Interviewer: A loop phenylalanine, beside helices bearing valines and acidic side chains, marks this site on a DUF1798 family protein from Staphylococcus.

The target reads: MYNDMIAVNQAIQQRFQLAKQGHTFNFETEIKPFVAKVDALVSSFKQQFHIVTSYPYFNSHKFNRFIQLIEEVSVECHYKNTSIKVFNDKIKVITHDLNYLKQMSEQKNV

The starting nanobody reads: EVQLLESGGGLVQPGGSLRLSCAASGFTLNDYSMSWVRQAPGKGPEWVSGINRGVDITYYADSVKGRFTISRDNSKNTLYLQMNSLRAEDTAVYYCAKHPGYYPWTLDFDYRGQGTLVTVSS

Predicted starting complex, target first:
Amino acid sequence: MYNDMIAVNQAIQQRFQLAKQGHTFNFETEIKPFVAKVDALVSSFKQQFHIVTSYPYFNSHKFNRFIQLIEEVSVECHYKNTSIKVFNDKIKVITHDLNYLKQMSEQKNV
Amino acid sequence: EVQLLESGGGLVQPGGSLRLSCAASGFTLNDYSMSWVRQAPGKGPEWVSGINRGVDITYYADSVKGRFTISRDNSKNTLYLQMNSLRAEDTAVYYCAKHPGYYPWTLDFDYRGQGTLVTVSS
């Protein structure tokens, strides 16, 4: 799960680089199918609510914010007009949280 | 109390223009993804246009792309739909919708207004 989410986070950043270079993503054939894939991973992550919110420093507020940030960047990465600073700040938080969650999941799966 | 009040509908000839307004109260409009949804007589609801919370990324159904423009004015807490080059097929009740999620291209909204009727007829 977390390896797939890390790969999606990298794909999001790659799409943003293309958008800033002037690539235009087609909404029906490129953006919506990508967002649907991200949303499927997020749905699987949501099923882990009770496990994840039992981790130190990962309460329900942080859980909801992590989901919100992933949803935002999964769309916003496709648009040239997205603020580089705001986007990168969101990615930094997501990346930090994914590394923490992966580390916690590898400690006896409890 | 969350309220959405649509206005600006009416009777217009094909090729004409209308601007719909949606006054929001009980919440800050910019904190939520918003959409316009329409329902033609005897048909189910159809998503028309959406705008993301916090950013001005906009989306349009293929049937209205290039003719309709969604916008918001945060100082007035109001959502707009500028409709140009209107066609008979655009005849419907138009609803402003507030979304609990980020994606404004679904029909999974939590609130809508009472709607405003747009009739496009010769």
């Amino acid at each position: 799960m977390y390896n797939d989410m890390i790969a999606v986070n990298q794909a999001i950043q790659q799409r943003f680089q293309l958008a800033k270079q002037g690539h235009t993503f087609n909404f029906e054939t490129e953006i919506k199918p990508f967002v649907a894939k991200v949303d499927a991973l997020v749905s699987s992550f949501k099923q882990q609510f009770h496990i994840v919110t039992s981790y130190p420093y990962f309460n329900s507020h942080k859980f909801n914010r992590f989901i919100q940030l992933i949803e935002e960047v999964s769309v916003e990465c496709h648009y040239k007009n997205t603020s580089i600073k705001v986007f990168n700040d969101k990615i930094k938080v997501i990346t930090h949280d994914l590394n923490y969650l992966k580390q916690m999941s590898e400690q006896k799966n409890v | 109390e969350v309220q959405l009040l649509e206005s600006g509908g009416g009777l217009v000839q094909p090729g004409g223009s209308l601007r719909l307004s949606c006054a929001a109260s009980g919440f800050t409009l910019n904190d939520y993804s918003m959409s316009w949804v329409r329902q033609a007589p005897g048909k189910g609801p159809e998503w028309v246009s959406g705008i993301n919370r916090g950013v001005d990324i906009t989306y349009y159904a293929d049937s209205v792309k290039g003719r309709f423009t969604i916008s918001r004015d945060n100082s007035k807490n109001t959502l707009y739909l500028q409709m140009n080059s209107l066609r008979a097929e655009d005849t419907a009740v138009y609803y402003c919708a507030k979304h609990p999620g980020y994606y404004p291209w679904t029909l999974d909204f939590d609130y809508r207004g009472q709607g405003t009727l747009v009739t496009v007829s010769s």

Numbering is sequential along each chain, not by an antibody scheme. How do the two meet?

Designer: Every structure and verdict on binding here comes from computation, not measurement. That phenylalanine, target Phe27, touches binder Tyr59 in CDR2 and Trp105 in CDR3. Binder Tyr102, Tyr103 and Trp105 gather around target Val75, while binder Arg53 and Ile57 meet nearby glutamates. The best design so far is the template for each variant.

Interviewer: Would the p.Arg53Tyr/p.Tyr103Arg/p.Trp105Ile variant bind better or worse than the template?

Designer: Far worse, by prediction. Binder Arg53 normally forms a salt bridge with target Glu72, and both replaced CDR3 rings cover target Val35 and Val75. The variant has no reliable pose, and the blame cannot be divided among its swaps.

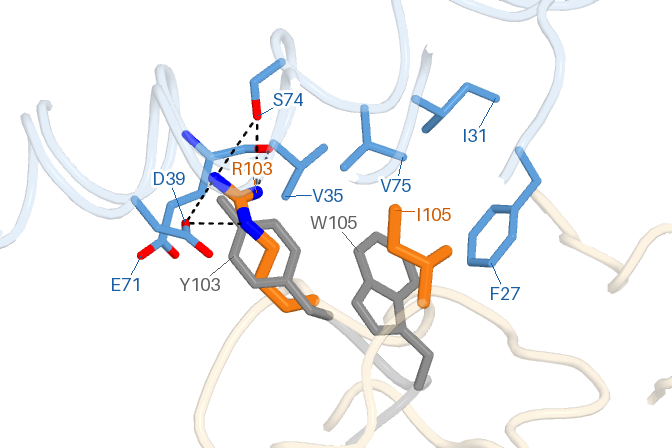
The swaps p.Tyr103Arg/p.Trp105Ile, with old side chains gray and new ones orange, near target Phe27, Val35 and Val75 in blue. Throughout, dashed lines are the polar contacts of just the one model drawn; the discussion ignores those that don't recur across predictions.

Interviewer: What does p.Leu29Ile do to affinity?

Designer: Nothing meaningful; predicted affinity holds steady. Neither side chain at this CDR1 position keeps contact with the target, and the template stays.

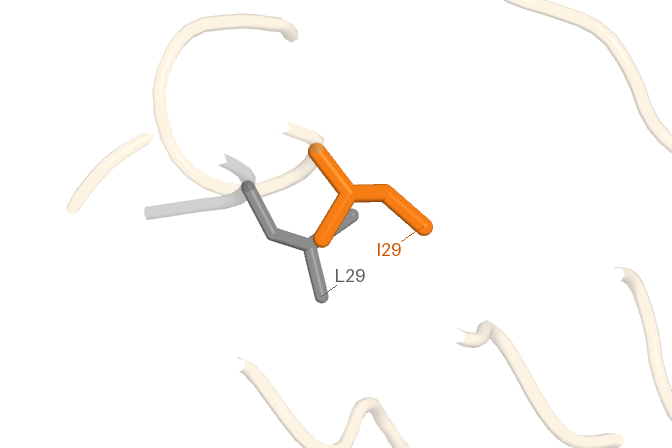
The p.Leu29Ile swap, with no target residue close enough to draw.

Interviewer: Would you expect p.Ile57Glu/p.Tyr59Phe to loosen the binder's hold?

Designer: Yes, the modelled hold loosens. Binder Ile57 rests against target Glu76 and Tyr79, and binder Tyr59 against target Phe27. A glutamate at 57 might repel target Glu76, but the variant's placement is uncertain and the lost hydroxyl could also matter.

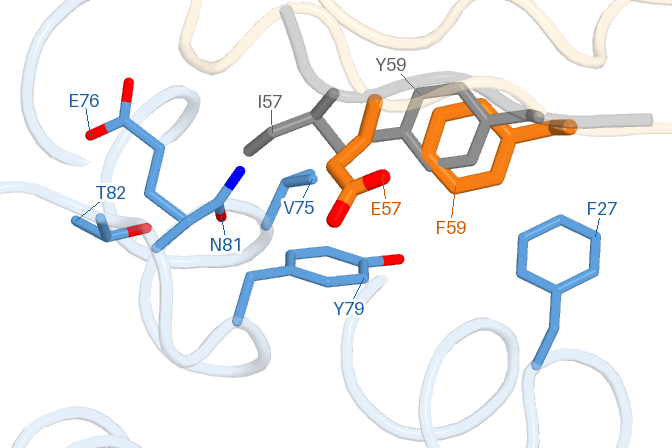
The swaps p.Ile57Glu/p.Tyr59Phe near target Phe27, Glu76 and Tyr79.

Interviewer: Would p.Tyr59Met bind better or worse?

Designer: Better, in the prediction, and it becomes the template. Methionine meets target Phe27 just as tyrosine does, so the contacts alone don't explain the gain. A flexible, nonpolar chain may simply fit that ring more comfortably.

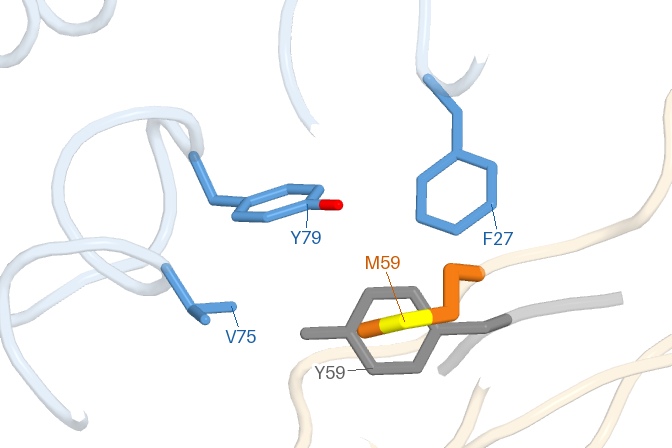
The p.Tyr59Met swap beside target Phe27, Val75 and Tyr79.

Interviewer: What does p.Thr106Asp/p.Asp108Asn do to affinity?

Designer: It raises predicted affinity, and both CDR3 swaps carry forward. Binder Asp106 forms a salt bridge with target Lys32, where threonine has no lasting partner; position 108 stays out of contact. Binder Asp62 gains hydrogen bonds to target Asn26 and Glu28, while binder Arg53 loses its bridge. The new charge pair plausibly helps, though neither swap is tested alone.

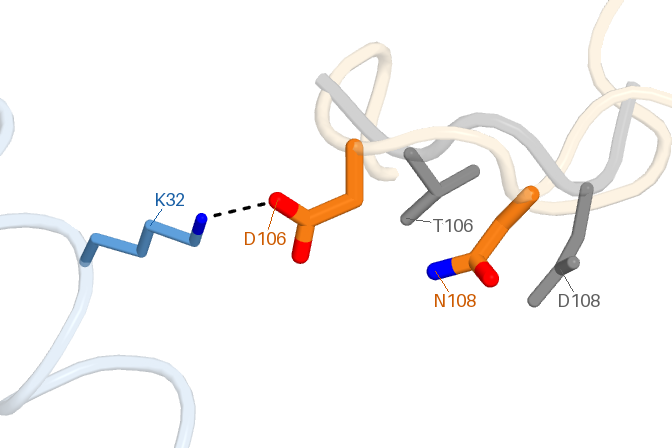
The swaps p.Thr106Asp/p.Asp108Asn with target Lys32.

Interviewer: Would you expect p.Tyr102Arg/p.Asp106Gln to loosen the hold?

Designer: Yes, the computed hold loosens sharply. Binder Tyr102 lies across target Glu71, Glu72 and Val75 and hydrogen-bonds to Glu76. The variant gives up that ring and the charge facing target Lys32, and finds no dependable pose. Either loss could contribute.

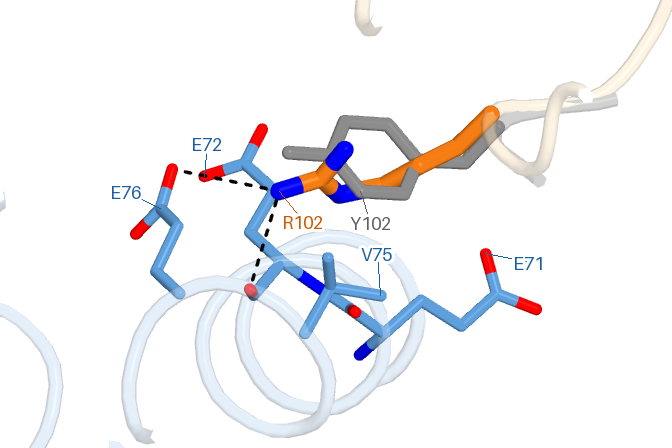
The p.Tyr102Arg swap near target Glu71, Glu72, Val75 and Glu76.

Interviewer: Would p.Tyr103Trp bind better or worse?

Designer: Much worse, as modelled. Tryptophan still touches target Val35, Asp39 and Glu71 and adds a hydrogen bond to Ser74, but leaves Val75. Binder Asp62 loses its hydrogen bonds, though Arg53 regains its bridge. The larger ring probably shifts how the binder sits.

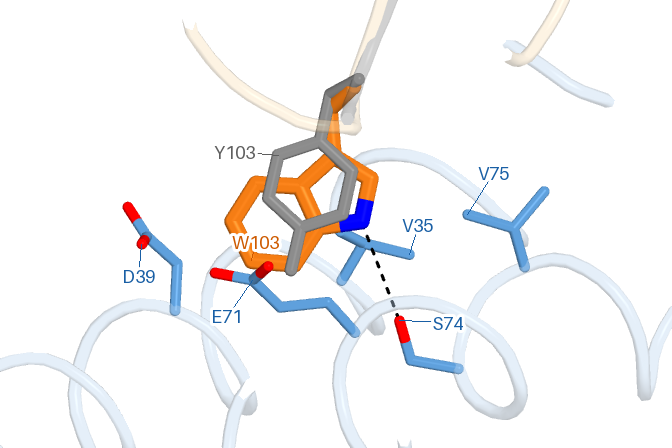
The p.Tyr103Trp swap among target Val35, Asp39, Ser74 and Val75.

Interviewer: What does p.Tyr102Pro do to affinity?

Designer: It lowers predicted affinity greatly. Proline reaches only target Glu71, giving up Glu72, Val75 and the hydrogen bond to Glu76. Binder Ile57 and Asp62 lose contacts too, although Tyr103 gains a hydrogen bond to target Asp39. Proline lacks tyrosine's reach and hydroxyl, and may also distort the loop.

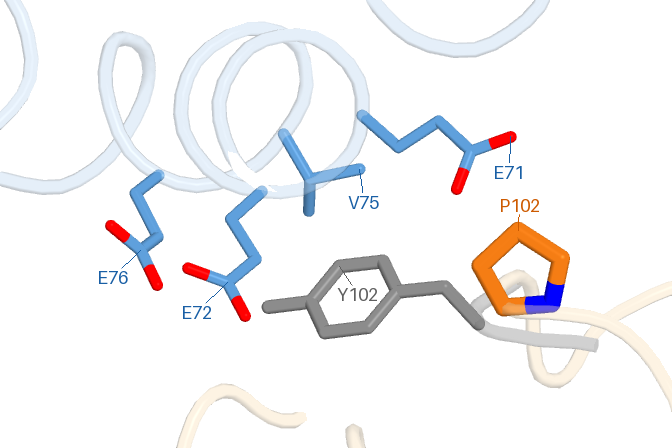
The p.Tyr102Pro swap beside target Glu71, Glu72, Val75 and Glu76.

Interviewer: Would you expect p.Leu29Val/p.Tyr103Phe to loosen the hold?

Designer: No, the predicted hold is about the same, so the template stays. Binder position 29 remains out of contact, and Phe103 meets target Val35, Asp39, Glu71 and Val75 as tyrosine does. That suggests the hydroxyl here is dispensable.

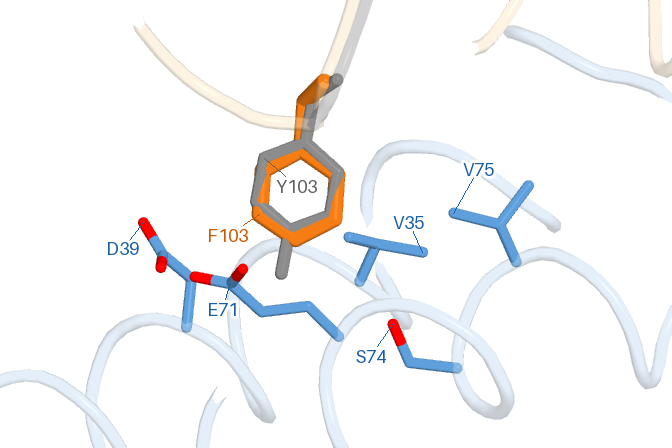
The p.Tyr103Phe swap among target Val35, Asp39, Glu71 and Val75.

Interviewer: Would p.Ile57Arg/p.Tyr103Leu bind better or worse?

Designer: The prediction is far worse. Binder Arg57 adds a salt bridge to target Glu76 and hydrogen bonds to Asn81 and Thr82. However, binder Leu103 no longer reaches target Glu71 or Val75, and binder Asp62 parts from target Asn26 and Glu28. New polar contacts may not repay the lost ring, though arginine could carry its own cost.

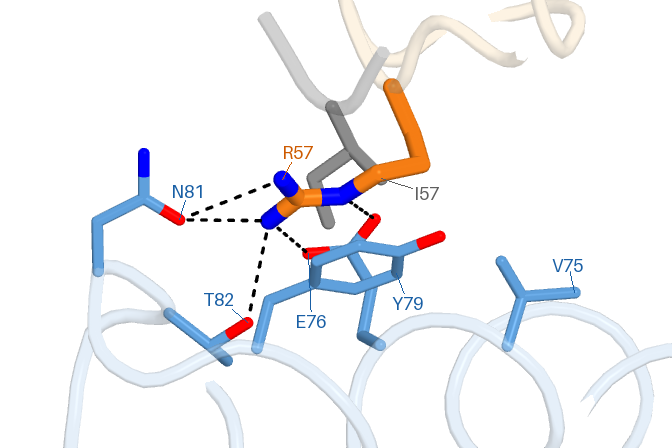
The p.Ile57Arg swap near target Glu76, Tyr79, Asn81 and Thr82.

Interviewer: What does p.Asn52Leu/p.Tyr103Phe/p.Asp110Glu do to affinity?

Designer: It raises computed affinity, and all three join the template. In CDR2, Leu52 settles against target Val75, which asparagine only grazes. Binder Phe103 keeps target Val35, Glu71 and Val75 but not Asp39, and binder position 110 stays out of contact. Binder Arg53 regains target Glu72, the backbone of binder Asp56 hydrogen-bonds to target Asn81, and binder Asp106 loses its bridge. Leucine against valine is a likely explanation, since phenylalanine looks neutral earlier, but no variant isolates it.

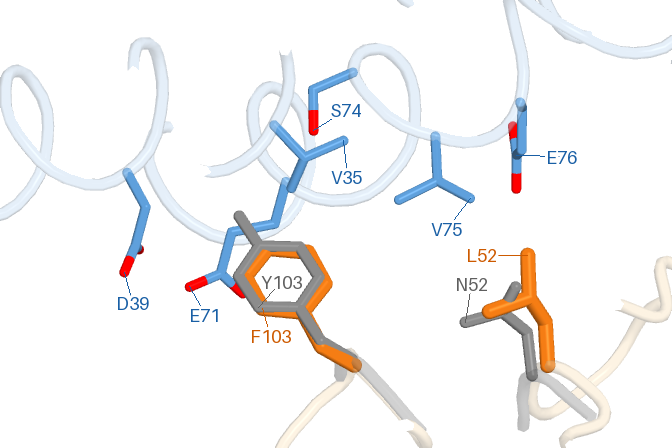
The swaps p.Asn52Leu/p.Tyr103Phe near target Val35, Glu71 and Val75.

Interviewer: Would you expect p.Leu52Arg/p.Tyr102Ala/p.Phe103Ile to loosen the hold?

Designer: Yes, severely, by prediction. All three replaced residues touch target Val75, and no trustworthy pose emerges without them. Removing two rings while placing a charge beside that valine probably spoils its nonpolar cover.

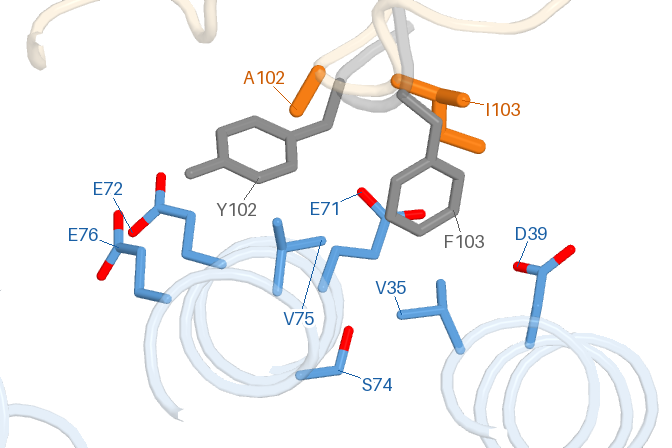
The swaps p.Tyr102Ala/p.Phe103Ile, laid onto the template's pose, near target Val35, Glu71 and Val75.

Interviewer: Would p.Leu52Val/p.Arg53Tyr/p.Trp105Ser bind better or worse?

Designer: Far worse, as computed. Binder Trp105 spans target Phe27, Lys32, Val35 and Val75, whereas serine keeps only Phe27. Binder Val52 scarcely reaches target Val75, and binder Tyr53 offers target Glu72 a hydrogen bond in place of a salt bridge. Binder Phe103 trades target Glu71 for Phe27, Ile31 and Lys32, perhaps sliding into the vacated space.

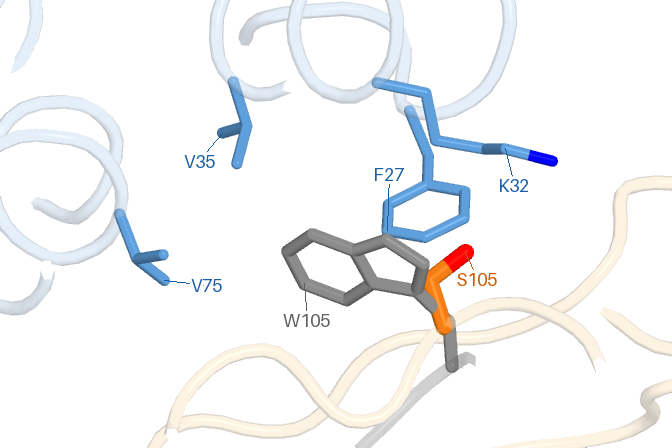
The p.Trp105Ser swap among target Phe27, Lys32, Val35 and Val75.

Interviewer: What does p.Ile57Trp/p.Tyr102His/p.Phe103Val do to affinity?

Designer: Predicted affinity falls steeply. Binder Trp57 trades target Glu76 for Thr82. Binder His102 keeps target Glu71 and bonds to Asp39 but leaves Glu72, Val75 and Glu76, while binder Val103 merely brushes target Val35 and Asp39. Binder Arg53 and Asp56 lose their polar links. Uncovering target Val75 may be part of the cost.

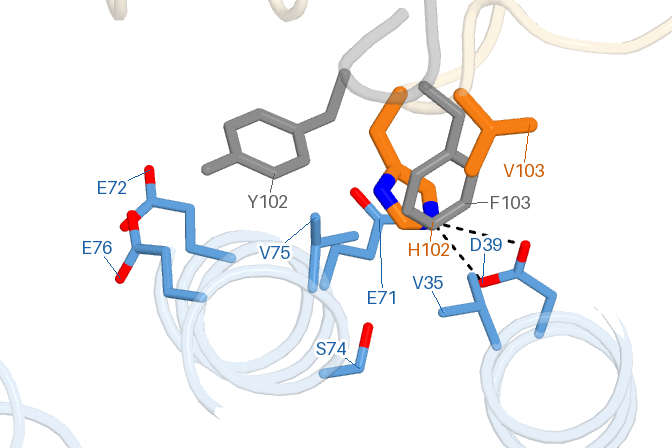
The swaps p.Tyr102His/p.Phe103Val near target Val35, Asp39, Glu71 and Val75.

Interviewer: Would you expect p.Trp105Tyr to loosen the hold?

Designer: Yes, the modelled hold loosens greatly. Tyrosine keeps target Phe27 and Lys32, even hydrogen-bonding to the lysine, but misses Val35 and Val75. Being aromatic seems insufficient; tryptophan's broader double ring is probably what reaches the valines.

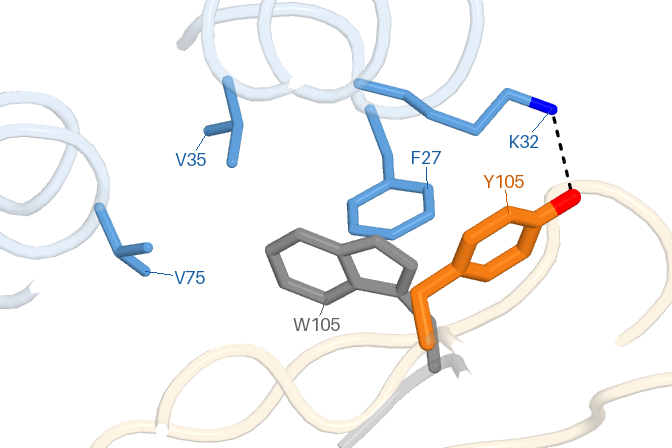
The p.Trp105Tyr swap beside target Phe27, Lys32, Val35 and Val75.

Interviewer: Would p.Trp105Pro bind better or worse?

Designer: Much worse, in the prediction. Of tryptophan's partners, proline retains only target Phe27. Binder Phe103 picks up target Phe27 and Ile31, and binder Met59 picks up target Tyr79, but these apparently cannot replace the missing surface.

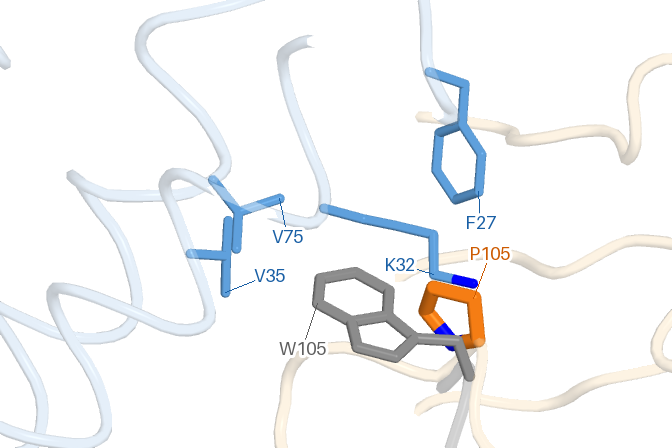
The p.Trp105Pro swap near target Phe27, Lys32, Val35 and Val75.

Interviewer: What does p.Thr58Asn/p.Trp105Asp do to affinity?

Designer: It lowers computed affinity sharply. Either residue at CDR2 position 58 only skims target Tyr79. Binder Asp105 hardly meets target Phe27 or Lys32, forms no salt bridge, and loses both valines. Given the single swaps at 105, losing tryptophan is the likelier cause.

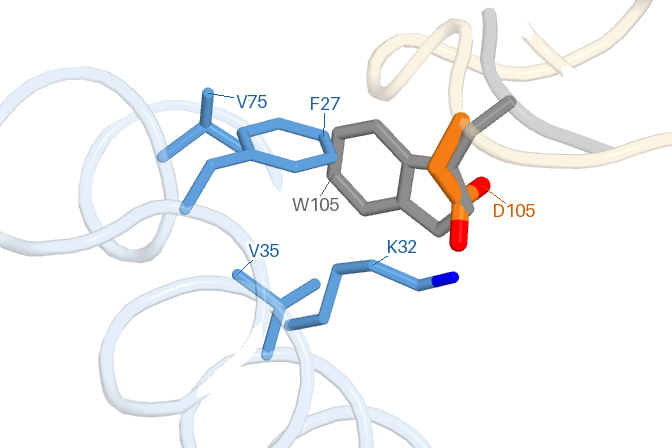
The p.Trp105Asp swap with target Phe27, Lys32, Val35 and Val75.

Interviewer: Would you expect p.Thr58Tyr/p.Tyr102Lys/p.Trp105Glu to loosen the hold?

Designer: Yes, the predicted hold is far weaker. Binder Thr58 is peripheral, but the other swaps replace rings on target Val75 with charged chains, which are costly to bury. That remains an inference, as the variant cannot be placed with confidence.

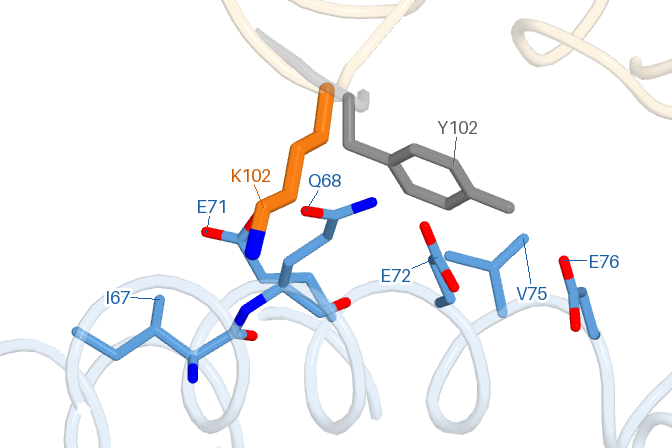
The p.Tyr102Lys swap, laid onto the template's pose, near target Glu71, Glu72, Val75 and Glu76.

Interviewer: Would p.Ile57Met/p.Met59Tyr/p.Tyr102Arg bind better or worse?

Designer: Far worse, by prediction, with no settled pose. It changes the side chain on target Glu76 and Tyr79, undoes the favorable methionine on target Phe27, and removes binder Tyr102. The swaps cannot be separated, but neighboring target glutamates again seem no guarantee that arginine suits 102.

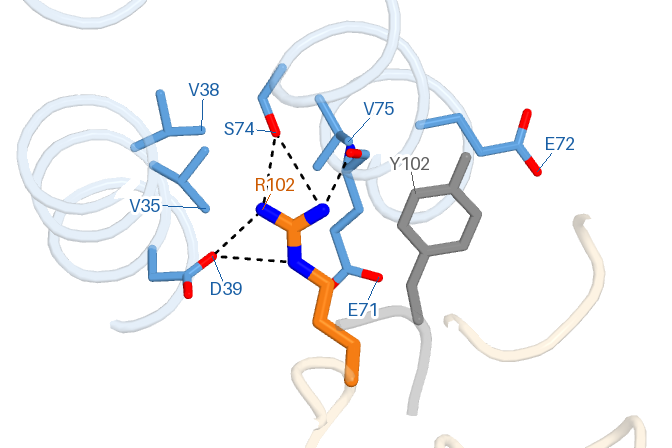
The p.Tyr102Arg swap near target Asp39, Glu71, Glu72 and Val75.

Interviewer: Which design comes out best overall?

Designer: The one carrying p.Asn52Leu/p.Tyr59Met/p.Tyr103Phe/p.Thr106Asp/p.Asp108Asn/p.Asp110Glu. It is predicted to bind far better than the start, with a confidently modelled interface.

It reads: EVQLLESGGGLVQPGGSLRLSCAASGFTLNDYSMSWVRQAPGKGPEWVSGILRGVDITMYADSVKGRFTISRDNSKNTLYLQMNSLRAEDTAVYYCAKHPGYFPWDLNFEYRGQGTLVTVSS

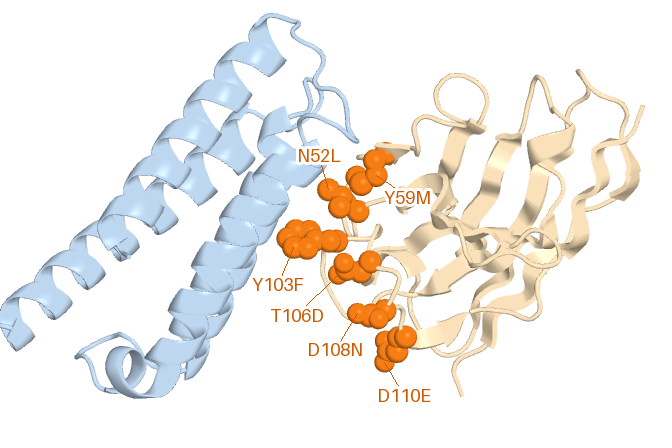
The whole final complex, target pale blue and binder pale orange, with side chains that differ from the start as orange spheres.

Interviewer: What does this target want from a binder?

Designer: The predictions favor nonpolar cover over target Phe27, Val35 and Val75, mainly from the binder's CDR3. That means tryptophan at 105 to span the patch, tyrosine at 102 to touch target Val75 while bonding to Glu76, and phenylalanine or tyrosine at binder position 103.

In CDR2 they favor methionine at 59, which shares target Phe27 with framework Trp47. The best design also has binder Leu52 on target Val75, binder Ile57 on target Glu76 and Tyr79, and binder Arg53 paired with target Glu72, though none is tested alone. Binder Asp106 arrives with a gain, but its salt bridge does not persist.

The predictions discourage shrinking binder Trp105, replacing Tyr102 or enlarging 103 to tryptophan, and every variant without a ring at 103 fares badly. Despite the site's many acids, they give no support to trading those rings for charges or extra hydrogen bonds.